Morphogenetic protein from Enterobacterales offers a binder a surface of mixed chemistry. In the patch considered here, the oily side chains of I152, V161 and L177 lie among the aromatic rings of Y150 and W176, the positive charges of R133, K151 and R168, and the negative charges of D165 and D174. A good partner has to cover the oily parts while answering the charges, and a residue that serves one need may neglect the other.

Target sequence: MKGEVKERGMIFNDEMVRAILGGNKTQTRRIVEEKFYGRAVAAELLAKHCPYGQPGDRIWVRETYRVHGKATDVATLVYRASVRNSWTEQTHRVPVEVCNKPVSEKWTPSIHMPRWASRILLEITDVRVERLRDMSEADAKAEGASPAMYKITPPEAVYRVGFGDIWRSIYGQDNWLSNPWVWVIEFKRIQE

The binder is a 63-residue miniprotein with a short leading loop and two helices.

Starting binder sequence: QDDIDDWTEPDAEQFANMMLEEMQEKSGGKLTIKQQRKLMSLFMNYVKERQKASKNKKKRGAL

Structure prediction before any mutation:
């Protein structure tokens, strides 16, 4: 029990999955819900309560997928994040006996992805609590953001502005302006 | 520095976002959602009016 590595699923959209696979994304930010605000007197202490895990724990990536086909011994899965890549890169094979889903031409949403279908395993290397908009340019780049090319974008903030666009598309402008507390989870991709 | 006539709608939206962030900080984080939406609309209209005025001046000056 004590010392056991915990493994949890986390949802990433196609763009973020591509950023992880490309080596550009090594951080993810998730909103600290109000129920956590009374758990600690300081941000450093609050990080110990992160529901997604602690350094050394693992994250299995949940993403949109489908079962492409079943052979005698293997089932072949296809991932929406990788459909523009080579067949080798877009597919993953699992033993057919663990695949309890039928072949389908329809995409299965990430929230319904079982652990056996996941192809990406991450190891948590650090957990922090920060204000969302305190992120650095390096942090925004580590989130996998693309640089923003607006006429008014300061050259030193292109990644932070790009990240702001991503955040607004997911959580809305109201949330961005509120500058919420976030769990900052740093990770590296690992092999099984 | 930048020619506002060349701003696209995304450029104007980013300007308005930057202005809203300043106003939110100035207010100590106390802008309501309704106030935020009203200010967003005002900043977007400001850009539109500046673009309209800028194009009119260029037409008069191109005699």
């Amino acid at each position: 029990m004590k010392g056991e590595v915990k493994e949890r699923g986390m949802i990433f959209n196609d763009e973020m999955v591509r950023a992880i696979l490309g080596g550009n994304k090594t951080q993810t930010r998730r909103i600290v819900e109000e129920k956590f605000y009374g758990r600690a007197v300081a941000a450093e202490l609050l990080a110990k309560h992160c529901p997604y895990g602690q350094p050394g724990d693992r994250i299995w990536v949940r993403e949109t997928y489908r079962v492409h086909g079943k052979a005698t011994d293997v089932a072949t899965l296809v991932y929406r994040a990788s459909v523009r890549n080579s067949w080798t890169e877009q597919t993953h094979r699992v033993p057919v006996e663990v695949c309890n889903k039928p072949v389908s031409e329809k995409w299965t949403p990430s929230i319904h992805m079982p652990r056996w279908a996941s192809r990406i395993l991450l190891e948590i290397t650090d957990v922090r609590v920060e204000r969302l908009r305190d992120m650095s340019e390096a942090d925004a780049k580590a989130e996998g953001a693309s640089p923003a090319m607006y006429k008014i974008t300061p050259p030193e903030a292109v990644y932070r502005v790009g990240f702001g666009d991503i955040w607004r598309s997911i959580y809305g402008q109201d949330n961005w302006l509120s500058n919420p507390w976030v769990w900052v989870i740093e990770f590296k991709r690992i092999q099984e | 520095q930048d020619d506002i006539d060349d701003w696209t709608e995304p450029d104007a939206e980013q300007f308005a976002n930057m202005m809203l962030e300043e106003m939110q900080e100035k207010s100590g984080g106390k802008l309501t959602i309704k106030q935020q939406r009203k200010l967003m609309s005002l900043f977007m209209n400001y850009v539109k009016e500046r673009q309209k005025a800028s194009k009119n001046k260029k037409k008069r000056g191109a005699l």

In the starting model, the binder's loop residue W7 lay against the target's K151 and I152. On its first helix, D11 hydrogen-bonded to the backbone of K151, P10 and Q14 met Y150, and E21 formed salt bridges with R133 and R168. On the second helix, R37 paired with D174. Every structure and every verdict below comes from calculation, and no experiment has tested them.

The first mutant carried D2N, F15W, N17L and M40Y. It brought a large predicted gain, and all four substitutions were kept. On the first helix, W15 packed on the target's I152, which F15 had only brushed. L17 still lay on R168 but gave up N17's hydrogen bond to Q173, while Y40, on the second helix, now covered Q173. The larger aromatic side chains at 15 and 40 probably helped by covering more of the target, though the four changes were not separated.

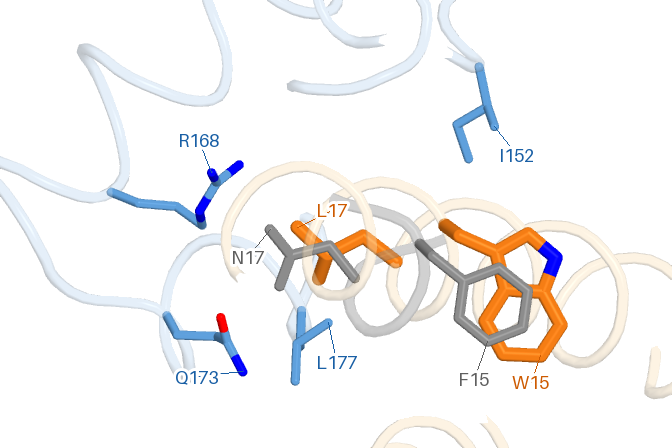
F15W and N17L near the target's I152, R168, Q173 and L177, with the old side chains in gray, the new ones in orange and the target's residues in blue. Dashes in these pictures mark polar contacts in a single prediction; only those that persist from model to model count as bonds in the text.

Next came N2Q, P10W and Y40N, built on the best design so far. This mutant was strongly disfavored by the calculation, and none of its changes was kept. P10 had packed on the target's Y150 and Y40 on Q173, whereas N2 had touched nothing steadily. The mutant's own placement was too uncertain to read new contacts from. Asparagine is smaller than tyrosine and has no ring, so lost cover over Q173 may have contributed.

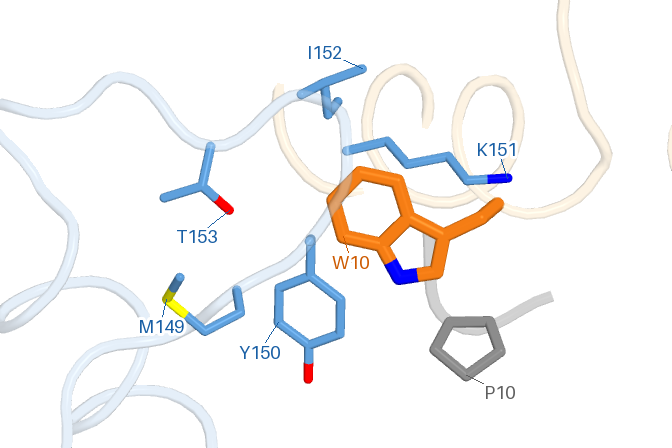
P10W laid onto the earlier design's pose, beside the target's M149, Y150, K151, I152 and T153.

The third mutant joined M18Y to I33V, one substitution on each helix. It was predicted to improve binding, and both were carried forward. The contacts do not explain why. M18 had packed on the target's I152 and P154, while Y18 only grazed I152. V33 kept its hold on S178 and met D174 in place of L177, and E21 lost a salt bridge with R160.

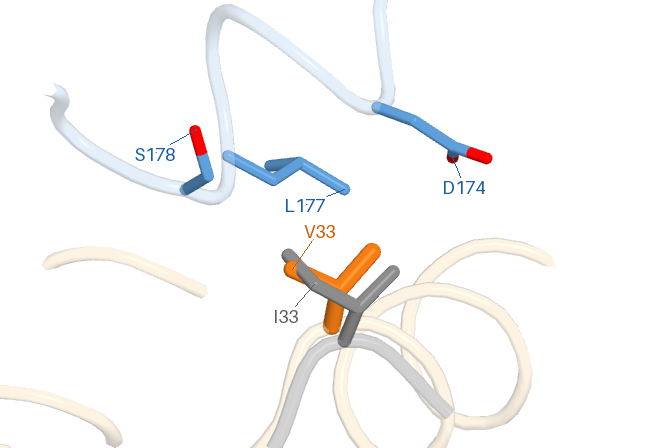
I33V beside the target's D174, L177 and S178.

P10A, Q24D and N56A were then tried together. The calculation saw essentially no change, so the best design so far stood. A10 still packed on the target's Y150, despite being smaller than proline. D24 gained a salt bridge with R133, and E21 regained one with R160, yet neither produced a predicted benefit. Position 56 touched nothing before or after.

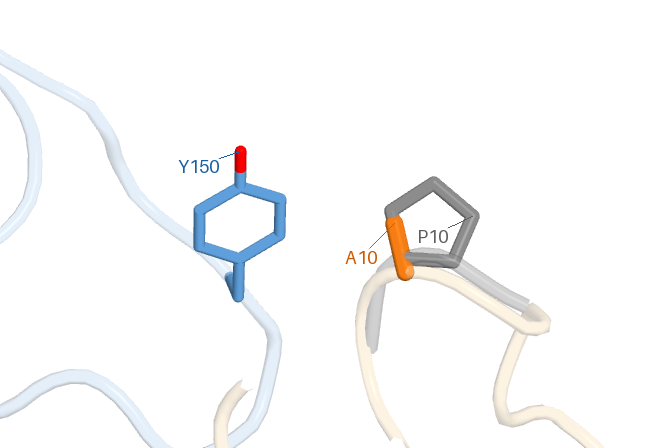
P10A beside the target's Y150.

In the next mutant, W7Y altered the leading loop and K55R the far part of the second helix. It was predicted to impair binding, and both changes were dropped. W7 had packed on the target's K151 and I152; Y7 kept only K151. Tyrosine's smaller ring system probably covered too little of this corner, and residue 55 had no steady contact in either form.

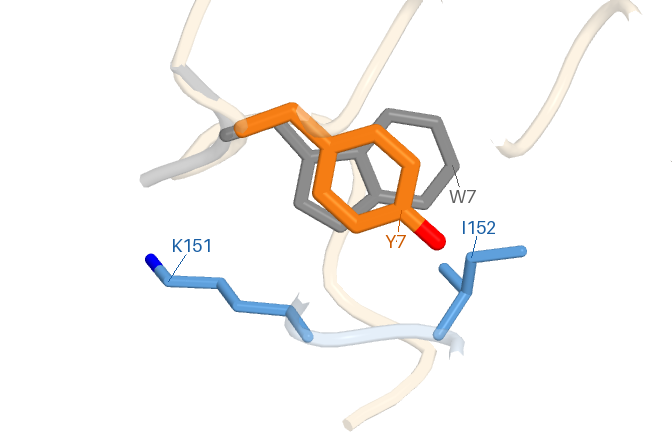
W7Y beside the target's K151 and I152.

Q1Y, D6W, P10M and E21D followed. The combination was expected to hurt binding badly, and the best design so far was retained. Before the change, P10 packed on the target's Y150, while Q1, D6 and E21 made only glancing contact with I152, K151 and R133 respectively. No trustworthy placement emerged for the mutant. D6W did remove a negative charge near the positive K151, a plausible cost, but the blame cannot be divided among four changes.

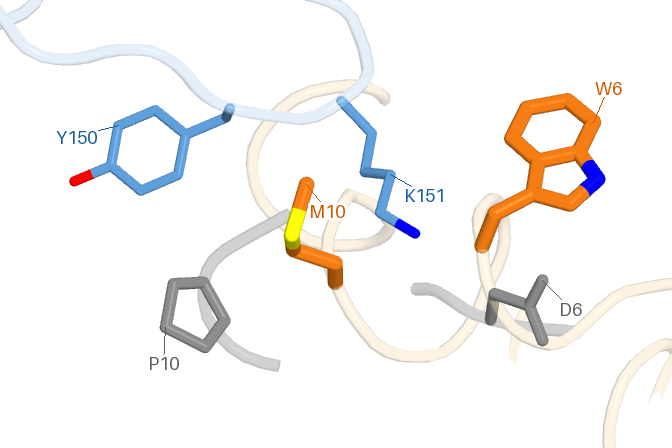
D6W and P10M laid onto the earlier design's pose, beside the target's Y150 and K151.

Another mutant paired W7F with R37F. A large predicted loss resulted, and neither substitution was kept. W7 had covered the target's K151 and I152, and R37 had formed a salt bridge with D174. Phenylalanine carries no charge, so it could not have preserved that salt bridge, which probably accounts for part of the loss. The new arrangement itself was not reliably predicted.

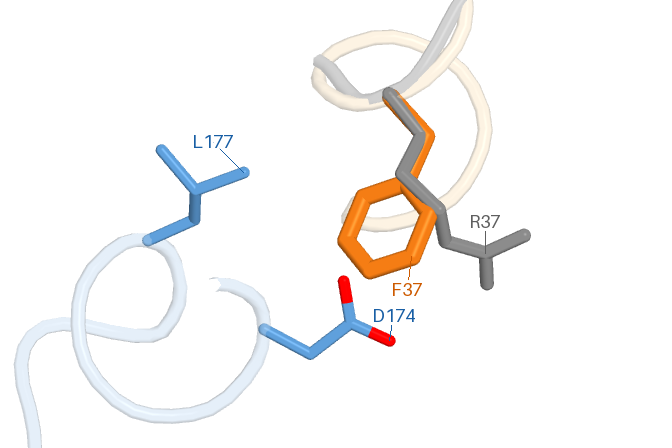
R37F laid onto the earlier design's pose, beside the target's D174 and L177.

T8S, D11E and L39I made up the next mutant. It was predicted to destabilize the complex severely, and the best design so far remained in place. Residues 8 and 39 had no steady contact in either version. D11, however, had hydrogen-bonded to the backbone of the target's K151. E11 packed on K151 and Y150 without that bond, while W7 lost its packing on K151 and P10 its packing on Y150. Glutamate has the same charge as aspartate but a longer side chain, so length is the likelier fault.

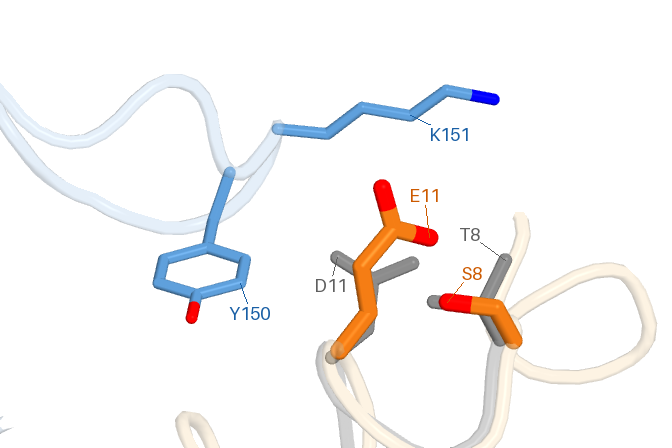
T8S and D11E near the target's Y150 and K151.

D11E returned in the next mutant, this time with L17Q. Again the calculation strongly disfavored the result, and the pair was rejected. D11 had held the backbone of the target's K151, and L17 had packed on R168. Their replacements had no dependable placement. The loss is consistent with the earlier D11E result, but the share due to exchanging oily leucine for polar glutamine remains unknown.

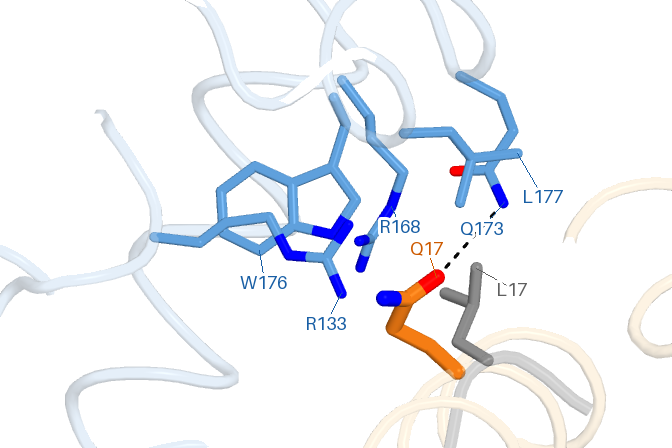
L17Q beside the target's R133, R168, Q173, W176 and L177.

P10A was next combined with L42A. The predicted binding was effectively unchanged, and the best design so far was left as it was. A10 packed on the target's Y150 as P10 had. Residue 42, on the second helix, lacked a steady target contact both as leucine and as alanine, which fits the flat result.

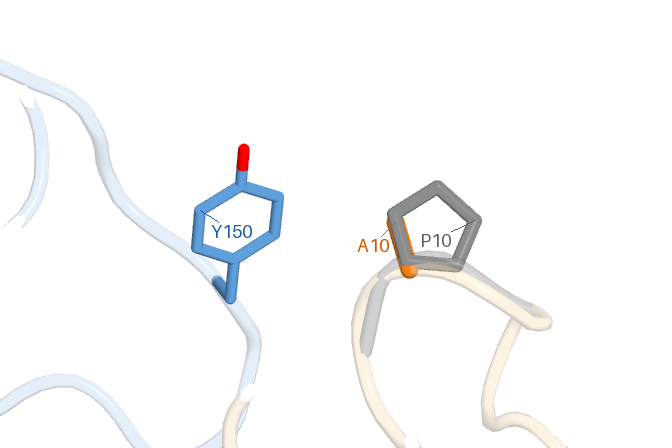
P10A, paired in this mutant with L42A, beside the target's Y150.

A broader mutant brought together P10I, Q14T, E21A and V33A. It was expected to hurt binding greatly, and all four were discarded. In the parent, P10 and Q14 packed on the target's Y150, Q14 also hydrogen-bonded to D165, E21 grazed R133, and V33 packed on D174 and S178. No new contact could be read with confidence. Threonine is shorter than glutamine, so the link to D165 may have been lost, but the effects remain entangled.

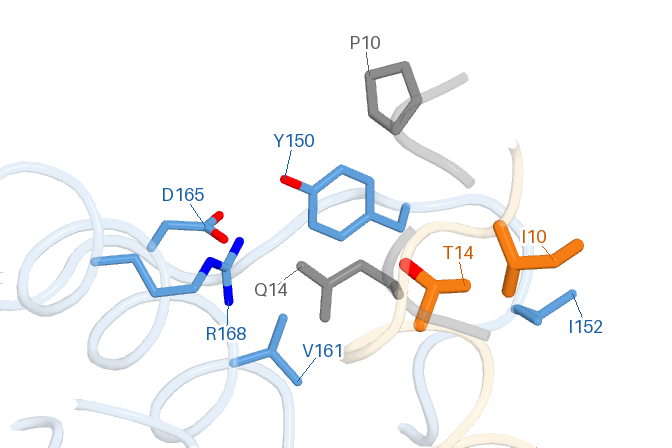
P10I and Q14T near the target's Y150, I152, V161, D165 and R168.

D6E, W15F, R37K and Y40Q were mostly conservative exchanges. Together they were nevertheless predicted to impair binding, and none was adopted. E6 gained a salt bridge with the target's K151, K37 kept the one with D174, and Q40 exchanged packing on Q173 for a hydrogen bond. But F15 merely brushed I152, where W15 had packed, and L17 no longer packed on R168. The reduced aromatic cover probably outweighed the added polar contacts.

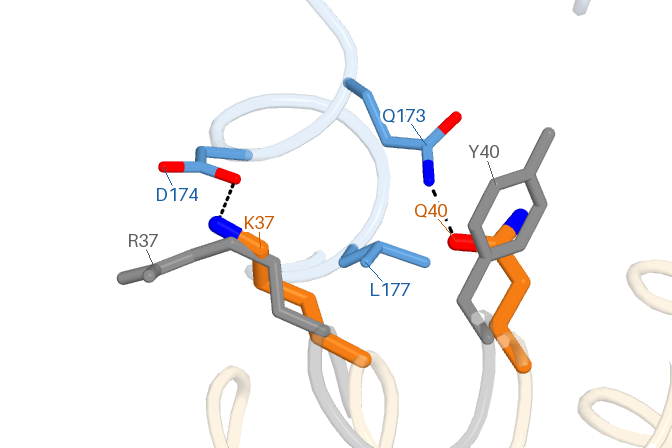
R37K and Y40Q near the target's Q173, D174 and L177.

The following mutant contained only P10A and Q24D. No meaningful predicted change appeared, so neither was carried forward. A10 kept its packing on the target's Y150, and D24 again formed a salt bridge with R133. An added charge pair here seems to bring little on its own, at least in the model.

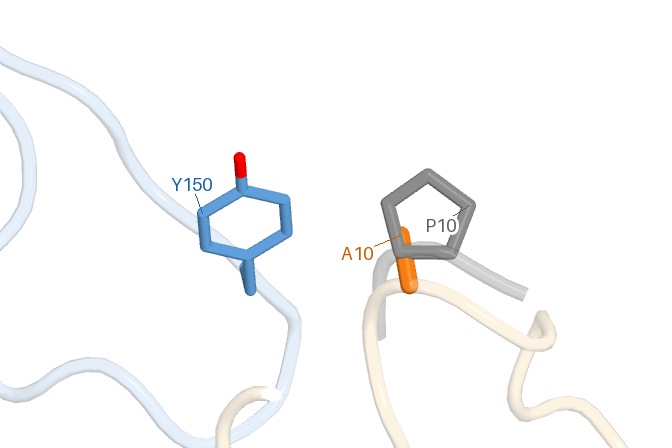
P10A, paired in this mutant with Q24D, beside the target's Y150.

E21V and Q51H came next. The calculation predicted a large loss, and the best design so far was unchanged. E21 had only grazed the target's R133; V21 had no steady contact, and residue 51 had none before or after. Loss of a negative charge near R133 is a possible cause, although so faint a contact hardly explains so large an effect.

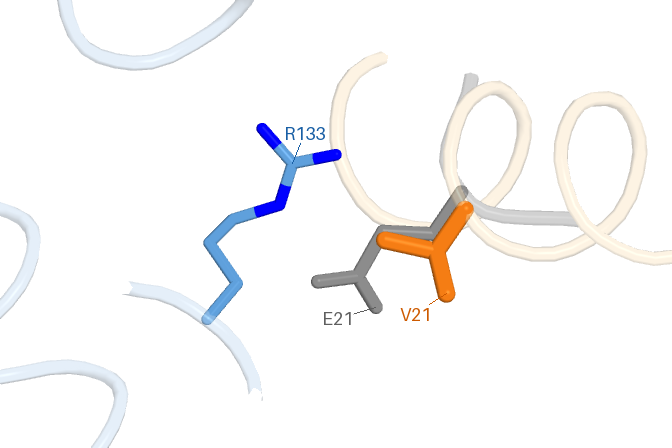
E21V beside the target's R133.

The last mutant combined P10A, L20V and A53L. It was favored by the calculation, with a clear gain, and all three substitutions were kept. A10 still packed on the target's Y150, V20 grazed L177 as L20 had, and residue 53 stayed clear of the target. L17 additionally reached Q173, and V33 reached L177. Since P10A had twice made no difference in company with one other change, the gain may owe more to L20V, A53L or their combination, but the contacts do not settle it.

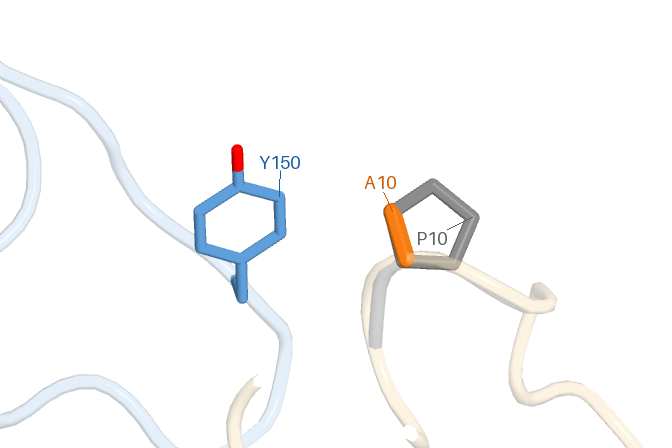
P10A, accompanied in this mutant by L20V and A53L, beside the target's Y150.

This mutant is the overall best, with a large predicted gain over the starting design.

Final binder sequence: QNDIDDWTEADAEQWALYMVEEMQEKSGGKLTVKQQRKLYSLFMNYVKERQKLSKNKKKRGAL

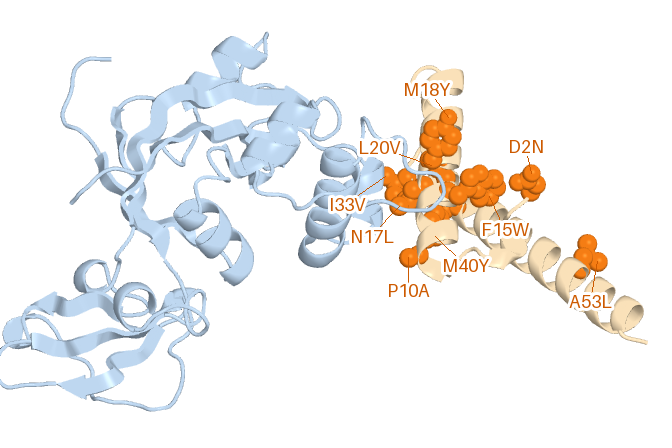
The whole final complex, with the target in pale blue, the binder in pale orange and the side chains that differ from the start shown as orange spheres.

What this target wants, as far as the predictions show, is a binder that joins broad contact to a few well-placed polar groups. At the loop end, they favor tryptophan at 7 over K151 and I152; tyrosine and phenylalanine both appeared in losing mutants. Aspartate at 11 looks especially valuable for holding the backbone of K151, since both mutants with glutamate there fared far worse. Position 10 needs only something compact against Y150: alanine served as well as proline, while tryptophan, methionine and isoleucine occurred only in mutants that failed heavily, always with other changes.

Further along, the predictions favor tryptophan at 15 against I152, leucine at 17 by R168 and Q173, and tyrosine at 40 over Q173. A positive charge at 37 suits D174; lysine preserved the salt bridge, but within a losing combination, so arginine is the safer choice. Valine at 33 and glutamine at 14 are also worth keeping, though their replacements were tested only in a group. Glutamate at 21 deserves caution: every mutant that changed it lost heavily, for reasons its weak contact does not reveal. Finally, an extra salt bridge is no guarantee of improvement: those gained by D24 and E6 brought no predicted gain to the mutants that carried them. The predictions favor preserving the broad contacts and the hold on K151 before adding more charge.